# Designing a minibinder for a lysine-rich site on bL12

A surface crowded with lysines poses an awkward chemical problem. Their flexible side chains end in charges that are costly to remove from water, and a binder has to accommodate them while reaching the nonpolar groups in between. The target here, the large ribosomal subunit protein bL12 C-terminal domain-containing protein from Mesangiospermae, presented such a surface on its helices.

Target sequence: MRAISSEGMDVGSQGGASAGSAKGEEKKAEKTAFDVKLEKFDAAAKIKVIKEVRTFTNLGLKEAKDLVEKTPVLLKQGATKEEANEIIEKLKVAGAVAVME

Starting minibinder, 92 residues: SNNYYPLSKKERRKLRRILRDLRRARRKLRREPKKVRKYRRKAIRLIRRMVRVTKDAFIRDFYEDVKKTGIADYDGVETMIELAMELAQQQL

Here is the predicted structure of the unmutated complex.
């Protein structure tokens, strides 16, 4: 005889055994600080990109040029979403691709 | 140090003249924005002179960058001149 008994159905099913499914839960808070990374730029854009990088980093010309030449490179840490978007848009206008991380 | 200068007095005098000419080129570009190619050529010549006077590796790299970029629009040329002015000032 097969003993595949579902006897627990009568007793256990009404006891909430059928509610064993866990809910998907998003436990993590929304991100409030973002990093801006310079991914790439055309050689024709380099001088404009250096100018833009100086405006939001306050670096001197030598430091900004050195930083930009390390691309892909992190440009700013801990920006708000709005600040990061503004920086990315300005870099795009200058001829660069940047991402928010 | 008084006795340890990166540039001689003659070289500093040449660099001041280059800075003056860069300032003039920016001013003229602003008055005659359609002559952007003229002032691009003048700026590149002045940056080349800065390389020869200073022999600075960073200024040489800057010169090579501006030669390669083919910058020809007003904003690009004005930016080139402004950065060159800053480089000249930093050497003085």
């Amino acid at each position: 005889m097969r003993a595949i008994s579902s006897e627990g159905m009568d007793v256990g099913s009404q006891g909430g055994a059928s509610a064993g499914s866990a809910k998907g839960e998003e436990k993590k808070a929304e991100k409030t600080a973002f990093d801006v990374k310079l991914e790439k730029f055309d050689a024709a854009a380099k001088i404009k990109v250096i100018k833009e990088v100086r405006t939001f980093t306050n670096l001197g010309l030598k430091e900004a040029k050195d930083l930009v030449e390390k691309t892909p490179v992190l440009l700013k840490q801990g920006a708000t979403k709005e600040e990061a978007n503004e920086i990315i848009e300005k870099l795009k206008v200058a001829g660069a691709v940047a991402v928010m991380e | 140090s008084n006795n340890y200068y990166p540039l001689s007095k003659k070289e500093r005098r040449k660099l001041r003249r280059i800075l003056r000419d860069l300032r003039r080129a920016r001013r003229k570009l602003r008055r005659e924005p359609k002559k952007v190619r003229k002032y691009r050529r003048k700026a590149i010549r002045l940056i080349r002179r800065m390389v020869r006077v200073t022999k600075d590796a960073f200024i040489r790299d800057f010169y090579e960058d501006v030669k390669k970029t083919g910058i020809a629009d007003y904003d690009g040329v004005e930016t080139m001149i402004e950065l060159a002015m800053e480089l000249a000032q930093q050497q003085l």

All structures were generated computationally, and every effect on binding was predicted from them rather than measured. Each step made a mutation in the parent sequence, meaning the best design up to that point.

## Step 1. F58Y

Phe58, in binder helix 3, lay against the target's Leu61, Lys62 and Lys65. Adding a hydroxyl to its ring was predicted to impair binding, and the parent sequence was kept. The variant could not be placed reliably on the target, so its contacts were unknown. One possibility is that the hydroxyl was crowded or lacked a partner.

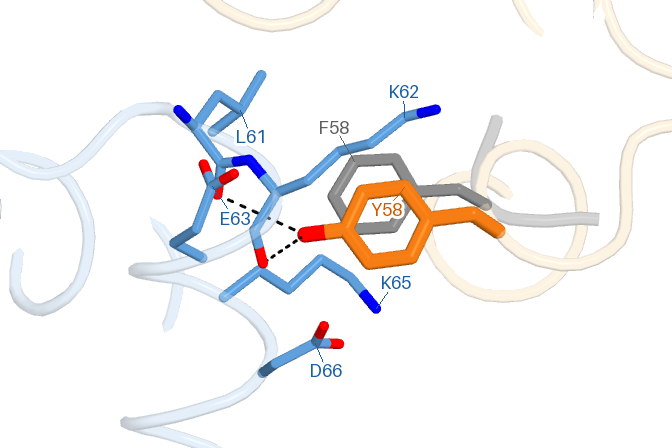
F58Y, with the old side chain in gray, the new one in orange, and target residues including Leu61, Lys62 and Lys65 in blue. The close-ups each come from a single predicted structure, whose polar contacts are dashed; some don't hold up in repeat predictions, and the text doesn't count them.

## Step 2. D73G

The binder's loop residue Asp73 formed a salt bridge with target Lys48. With glycine in its place, the modelled interface deteriorated. No trustworthy arrangement of the complex emerged, but glycine has no side chain to pair with a lysine, so the missing charge was a plausible cause. The loop may also have become more flexible.

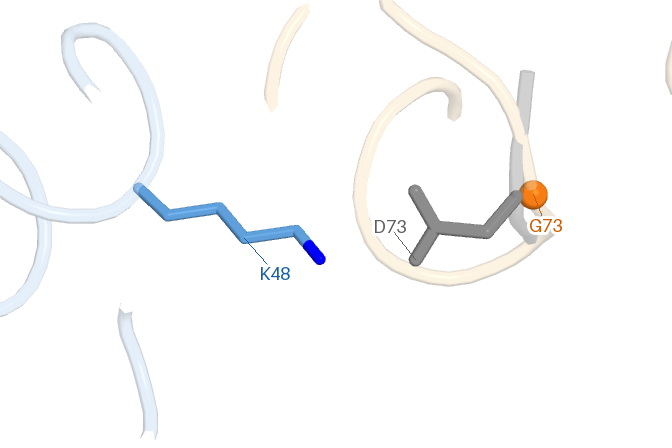
D73G near target Lys48, with the variant laid onto the parent's pose.

## Step 3. L83K

Leu83, in binder helix 4, touched the target's Leu61. A lysine here was predicted to impair binding. Its position remained uncertain, although a likely difficulty was the positive charge it would bring toward target Lys51 and Arg54.

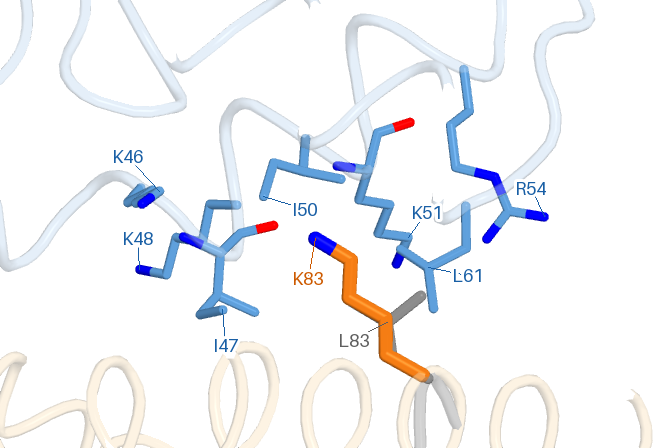
L83K overlaid on the parent's pose, among target residues including Ile47, Lys51, Arg54 and Leu61.

## Step 4. D65Y

Asp65, in binder helix 3, rested against target Lys46 and formed salt bridges with Lys46 and Lys65, while also lying near the like charge of target Glu69. The modelled interface deteriorated when it became tyrosine. The binding geometry was left in doubt, but a bulky neutral ring presumably gave up more in attraction to the lysines than it saved in repulsion from the glutamate.

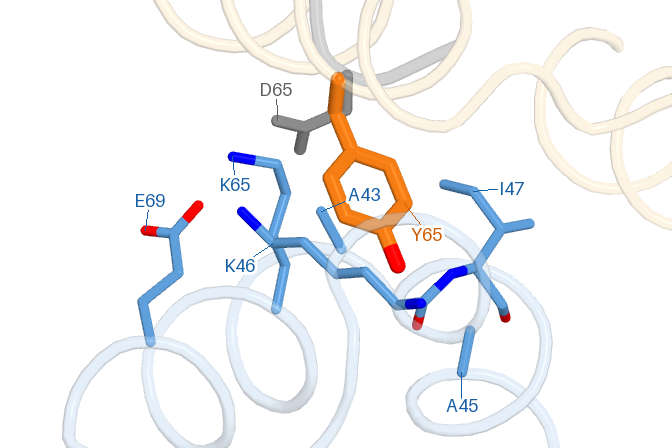
D65Y superimposed on the parent's pose, near target Lys46, Lys65 and Glu69.

## Step 5. T79E

Thr79, in binder helix 4, made contact with the target's Ile47 and Lys51. Mutation to glutamate left predicted binding about the same, so the parent sequence retained threonine. Glu79 lay along Lys51 and formed a salt bridge with it but no longer touched Ile47, which binder Leu83 now reached. The gains and losses may have cancelled, since an exposed ion pair often adds little once the cost of displacing water is paid.

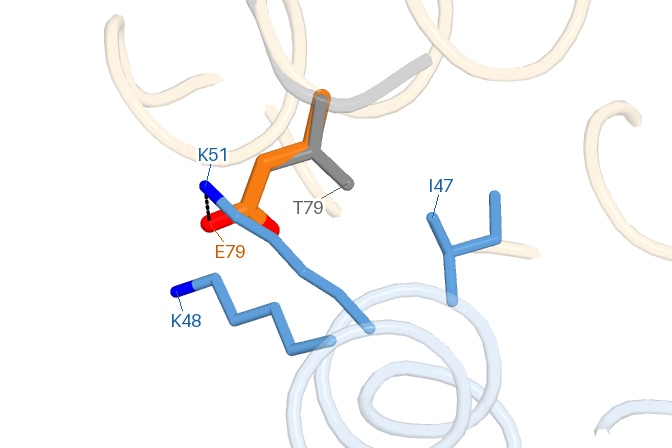
T79E beside target Ile47, Lys48 and Lys51.

## Step 6. D65Q

This mutation put a neutral amide in place of binder Asp65, the salt-bridge partner of target Lys46 and Lys65. It was predicted to impair binding. No dependable contacts could be assigned to the glutamine. Together with the tyrosine result, this suggested that the negative charge mattered and that hydrogen-bonding ability alone could not replace it.

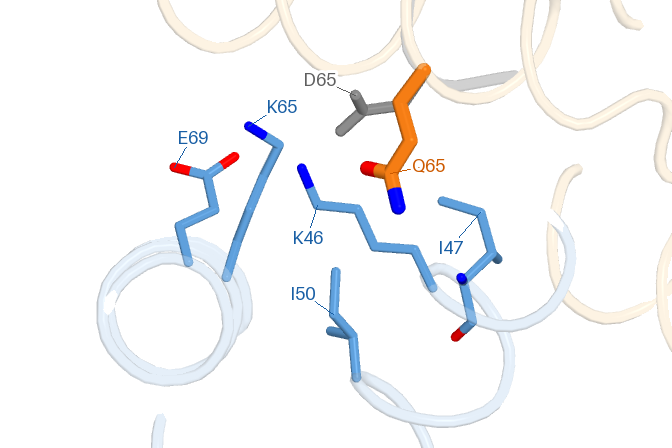
D65Q laid onto the parent's pose, with target residues including Lys46, Lys65 and Glu69.

## Step 7. L87F

Leu87, in binder helix 4, made a nonpolar contact with target Leu61. On its replacement by phenylalanine, the modelled interface deteriorated. The complex was too uncertain to show why, though a larger, flat ring may have fitted poorly into a space that suited a branched chain.

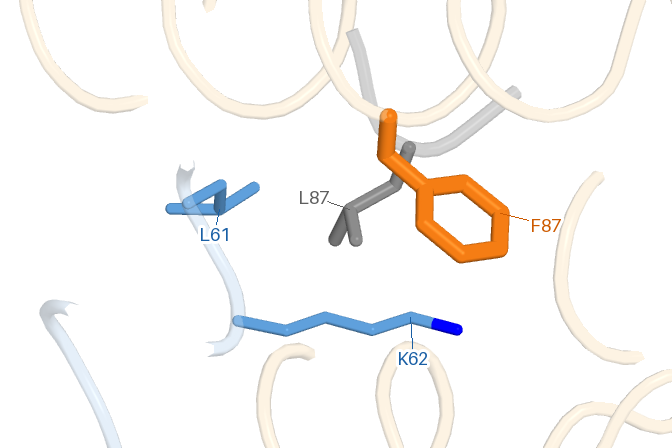
L87F next to target Leu61 and Lys62.

## Step 8. E86D

Glu86, also in binder helix 4, formed a salt bridge with target Arg54. Shortening it to aspartate was predicted to impair binding, and the starting design remained the parent sequence. The variant had no well-defined placement. Because the charge was unchanged, reach was the likely issue: a carboxylate held one methylene closer to the helix might not meet the arginine well.

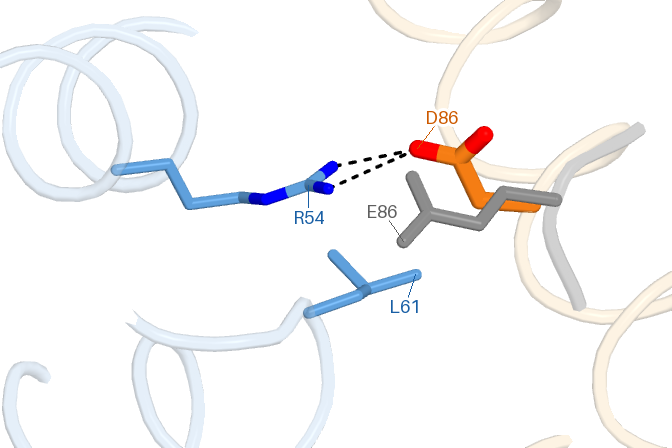
E86D with target Arg54 and Leu61.

## Step 9. L83Q

Binder Leu83, which leaned on target Leu61, was changed to glutamine. The modelled interface improved greatly, and this variant became the parent sequence.

Gln83 kept the contact with Leu61 and added a hydrogen bond to the backbone of target Ile47. Elsewhere in the binder, Glu86 gained a contact with Leu61, while Phe62 lost its contact with Ile47. Glutamine probably suited this position because its methylenes could cover nonpolar surface while its amide engaged the main chain. Unlike the lysine of step 3, it offered a hydrogen-bond donor without adding positive charge to a basic site.

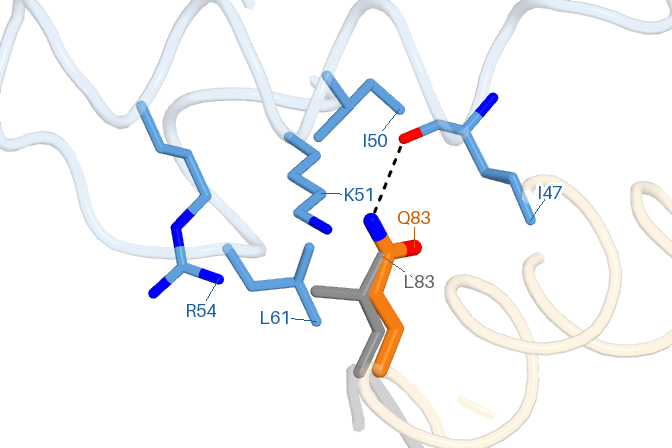
L83Q among target Ile47, Ile50, Lys51, Arg54 and Leu61.

## Step 10. Q90F

Gln90, in binder helix 4, only grazed the target's Lys62. Phenylalanine at this position was predicted to impair binding severely. The ring found no lasting contact with the target, and so small a change in contacts did not explain so large an effect. An exposed hydrophobic group at the edge of the interface may have contributed.

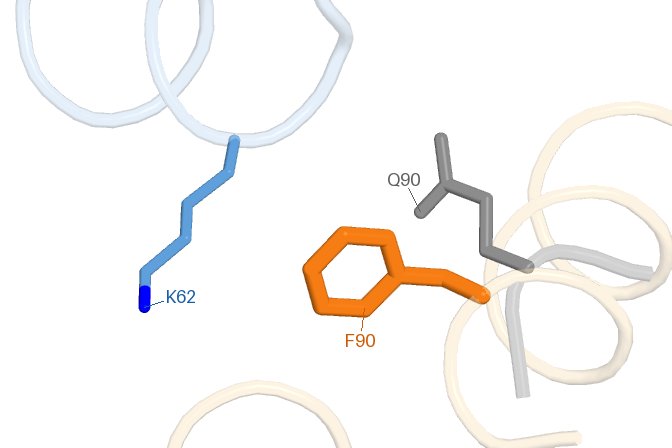
Q90F near target Lys62.

## Step 11. F58N

In the current parent sequence, binder Phe58 lay against target Lys62 and Lys65. The modelled interface deteriorated when asparagine replaced it. Asn58 still touched Lys62 and formed a hydrogen bond to it, but the contact with Lys65 was gone. The new polar interaction apparently could not make up for a broad ring lying across the lysines.

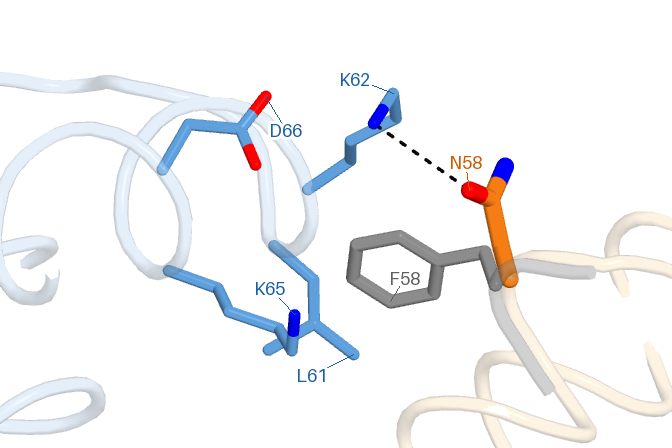
F58N beside target Leu61, Lys62, Lys65 and Asp66.

## Step 12. D65P

Proline was introduced into binder helix 3 in place of Asp65, which paired with target Lys46 and Lys65. A large deterioration of the modelled interface followed. Pro65 made no persistent contact with the target, while binder Phe62 now touched target Ile50, Leu61 and Lys65. Like the other mutations at this position, proline removed the charge. Lacking a backbone NH, it may also have distorted the helix, and the added contacts evidently did not compensate.

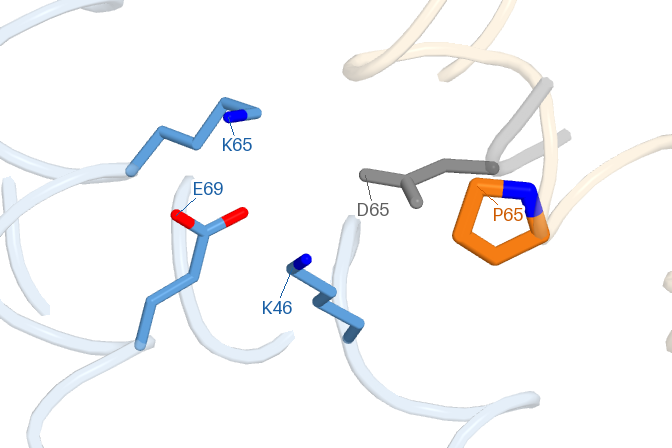
D65P with target Lys46, Lys65 and Glu69.

## Step 13. E86Q

Binder Glu86 now both paired with target Arg54 and touched target Leu61. Converting its carboxylate to an amide was predicted to impair binding sharply. Gln86 formed a hydrogen bond to Arg54 but lost the salt bridge and the Leu61 contact. Binder Leu87 gained a contact with target Lys62, and binder Thr69 lost its contact with target Ala43. Read alongside step 8, this implied that the position needed charge and length together, since aspartate kept only the first and glutamine only the second.

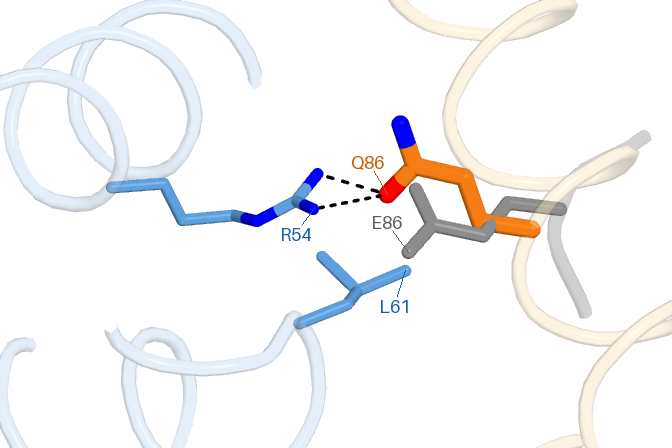
E86Q next to target Arg54 and Leu61.

## Step 14. V66I

Val66, in binder helix 3, touched target Ile47. Enlarging it to isoleucine left the modelled interface about as good as before, and valine was retained. Despite its extra carbon, Ile66 had no consistent contact with the target, which suggested that this particular contact with Ile47 contributed little.

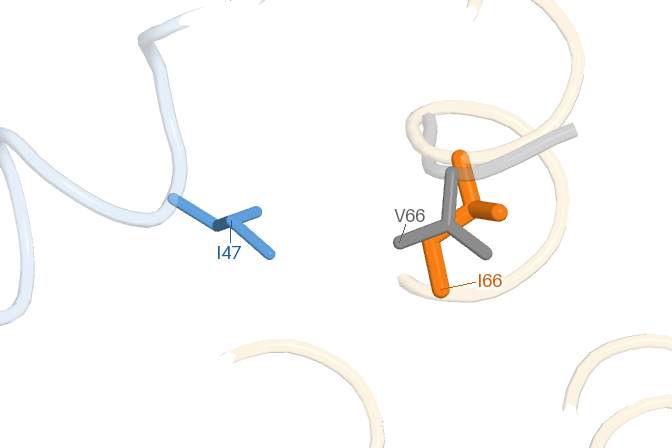
V66I near target Ile47.

## Step 15. F58L

Leucine replaced the ring of binder Phe58, which covered parts of target Lys62 and Lys65. The modelled interface deteriorated markedly. Leu58 reached only Lys62. In addition, binder Phe62 regained its contact with target Ile47, and binder Glu86 lost its contact with target Leu61. Hydrophobicity alone therefore seemed insufficient. With tyrosine and asparagine also disfavored, the position appeared to prefer the size and shape of an unsubstituted phenyl ring.

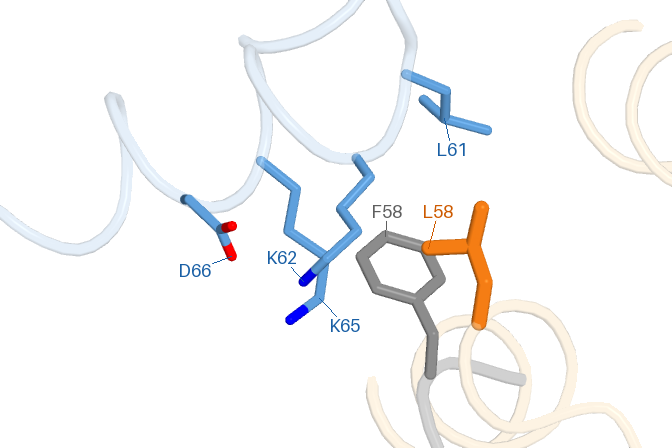
F58L with target Leu61, Lys62, Lys65 and Asp66.

## Step 16. L15Y

Leu15 sat in binder helix 1 and had no sustained contact with the target. Its mutation to tyrosine was predicted to impair binding. Tyr15 did not engage the target either, yet binder Thr69 lost its contact with target Ala43, and binder Glu82 lost a salt bridge with target Lys51. The larger side chain may have disturbed the binder's own packing and shifted the binding face indirectly.

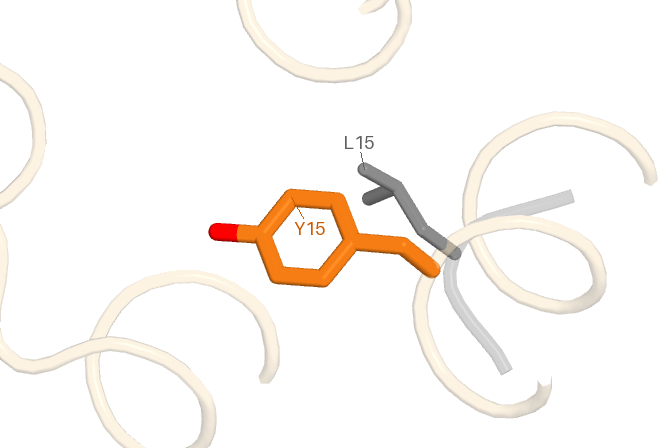
L15Y in the binder, with no target residue close enough to be drawn.

## Step 17. T69V

Thr69, in a binder loop, rested on target Ala43. Valine, which has nearly the same shape but a methyl in place of the hydroxyl, was predicted to improve binding, and the mutation joined L83Q in the parent sequence. Val69 lay against target Ile47 instead, while binder Asp65 lost its salt bridge with target Lys65. A better nonpolar match to the isoleucine probably outweighed that loss.

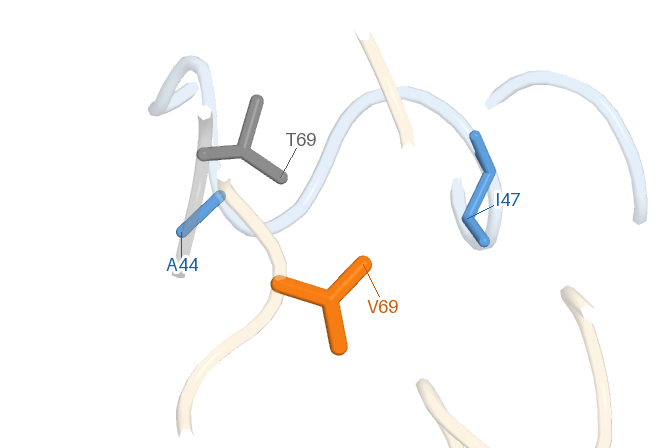
T69V near target Ala44 and Ile47, with the old binder laid onto the new pose.

## Step 18. D73Q

Binder Asp73, still paired with target Lys48, was changed to glutamine. The modelled interface deteriorated greatly, and the mutation was not kept. Gln73 only brushed Lys48, although the salt bridge between binder Asp65 and target Lys65 returned. Since glycine and glutamine were both disfavored here, loss of the negative charge was a simpler explanation than loop flexibility.

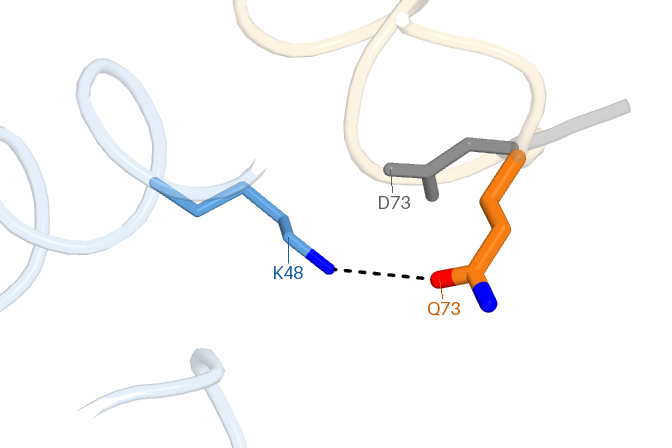
D73Q beside target Lys48.

## The resulting design

The best design overall came from step 17 and carried L83Q and T69V. Its interface was modelled with confidence, and it was predicted to bind far better than the starting design.

Final sequence: SNNYYPLSKKERRKLRRILRDLRRARRKLRREPKKVRKYRRKAIRLIRRMVRVTKDAFIRDFYEDVKKVGIADYDGVETMIEQAMELAQQQL

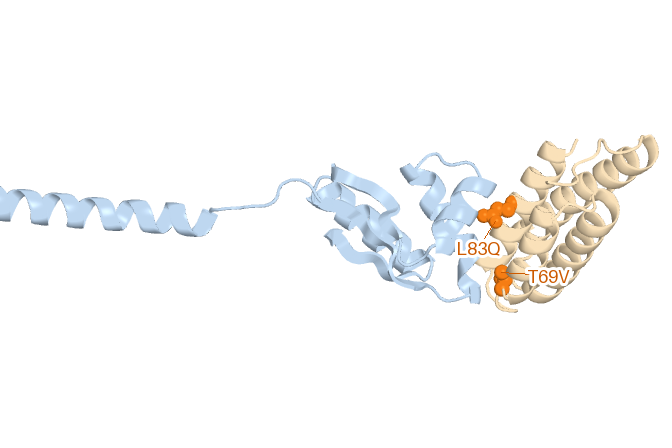
The whole final complex, with the target in pale blue, the binder in pale orange, and the side chains changed by L83Q and T69V as orange spheres.

## What this target wants from a binder

The predictions favored a binder that covered the target's Ile47 and Leu61 and met the surrounding positive charges with carboxylates. Binder Val66, Val69 and Thr79 lay against Ile47, while Gln83, Glu86 and Leu87 lay against Leu61. The largest predicted gain came at binder position 83, from a neutral amide able to hydrogen-bond to the target backbone. Valine was preferred to threonine at 69, and phenylalanine was the best residue tried at 58, where it lay across target Lys62 and Lys65. Binder positions 66 and 79 tolerated the mutations tried without gaining from them.

Among the binder's acids, the predictions favored keeping Asp65 by target Lys46, Asp73 by Lys48 and the full length of Glu86 by Arg54. Binder Asp61 and Glu82 also paired with target Lys65 and Lys51, respectively, but were never mutated.

The predictions argued against neutralizing the acids at binder positions 65, 73 and 86, shortening the one at 86, placing a positive charge at 83 or putting proline into helix 3 at 65. They also disfavored the aromatic rings tried at 87, at 90 on the rim, and at 15, away from the interface.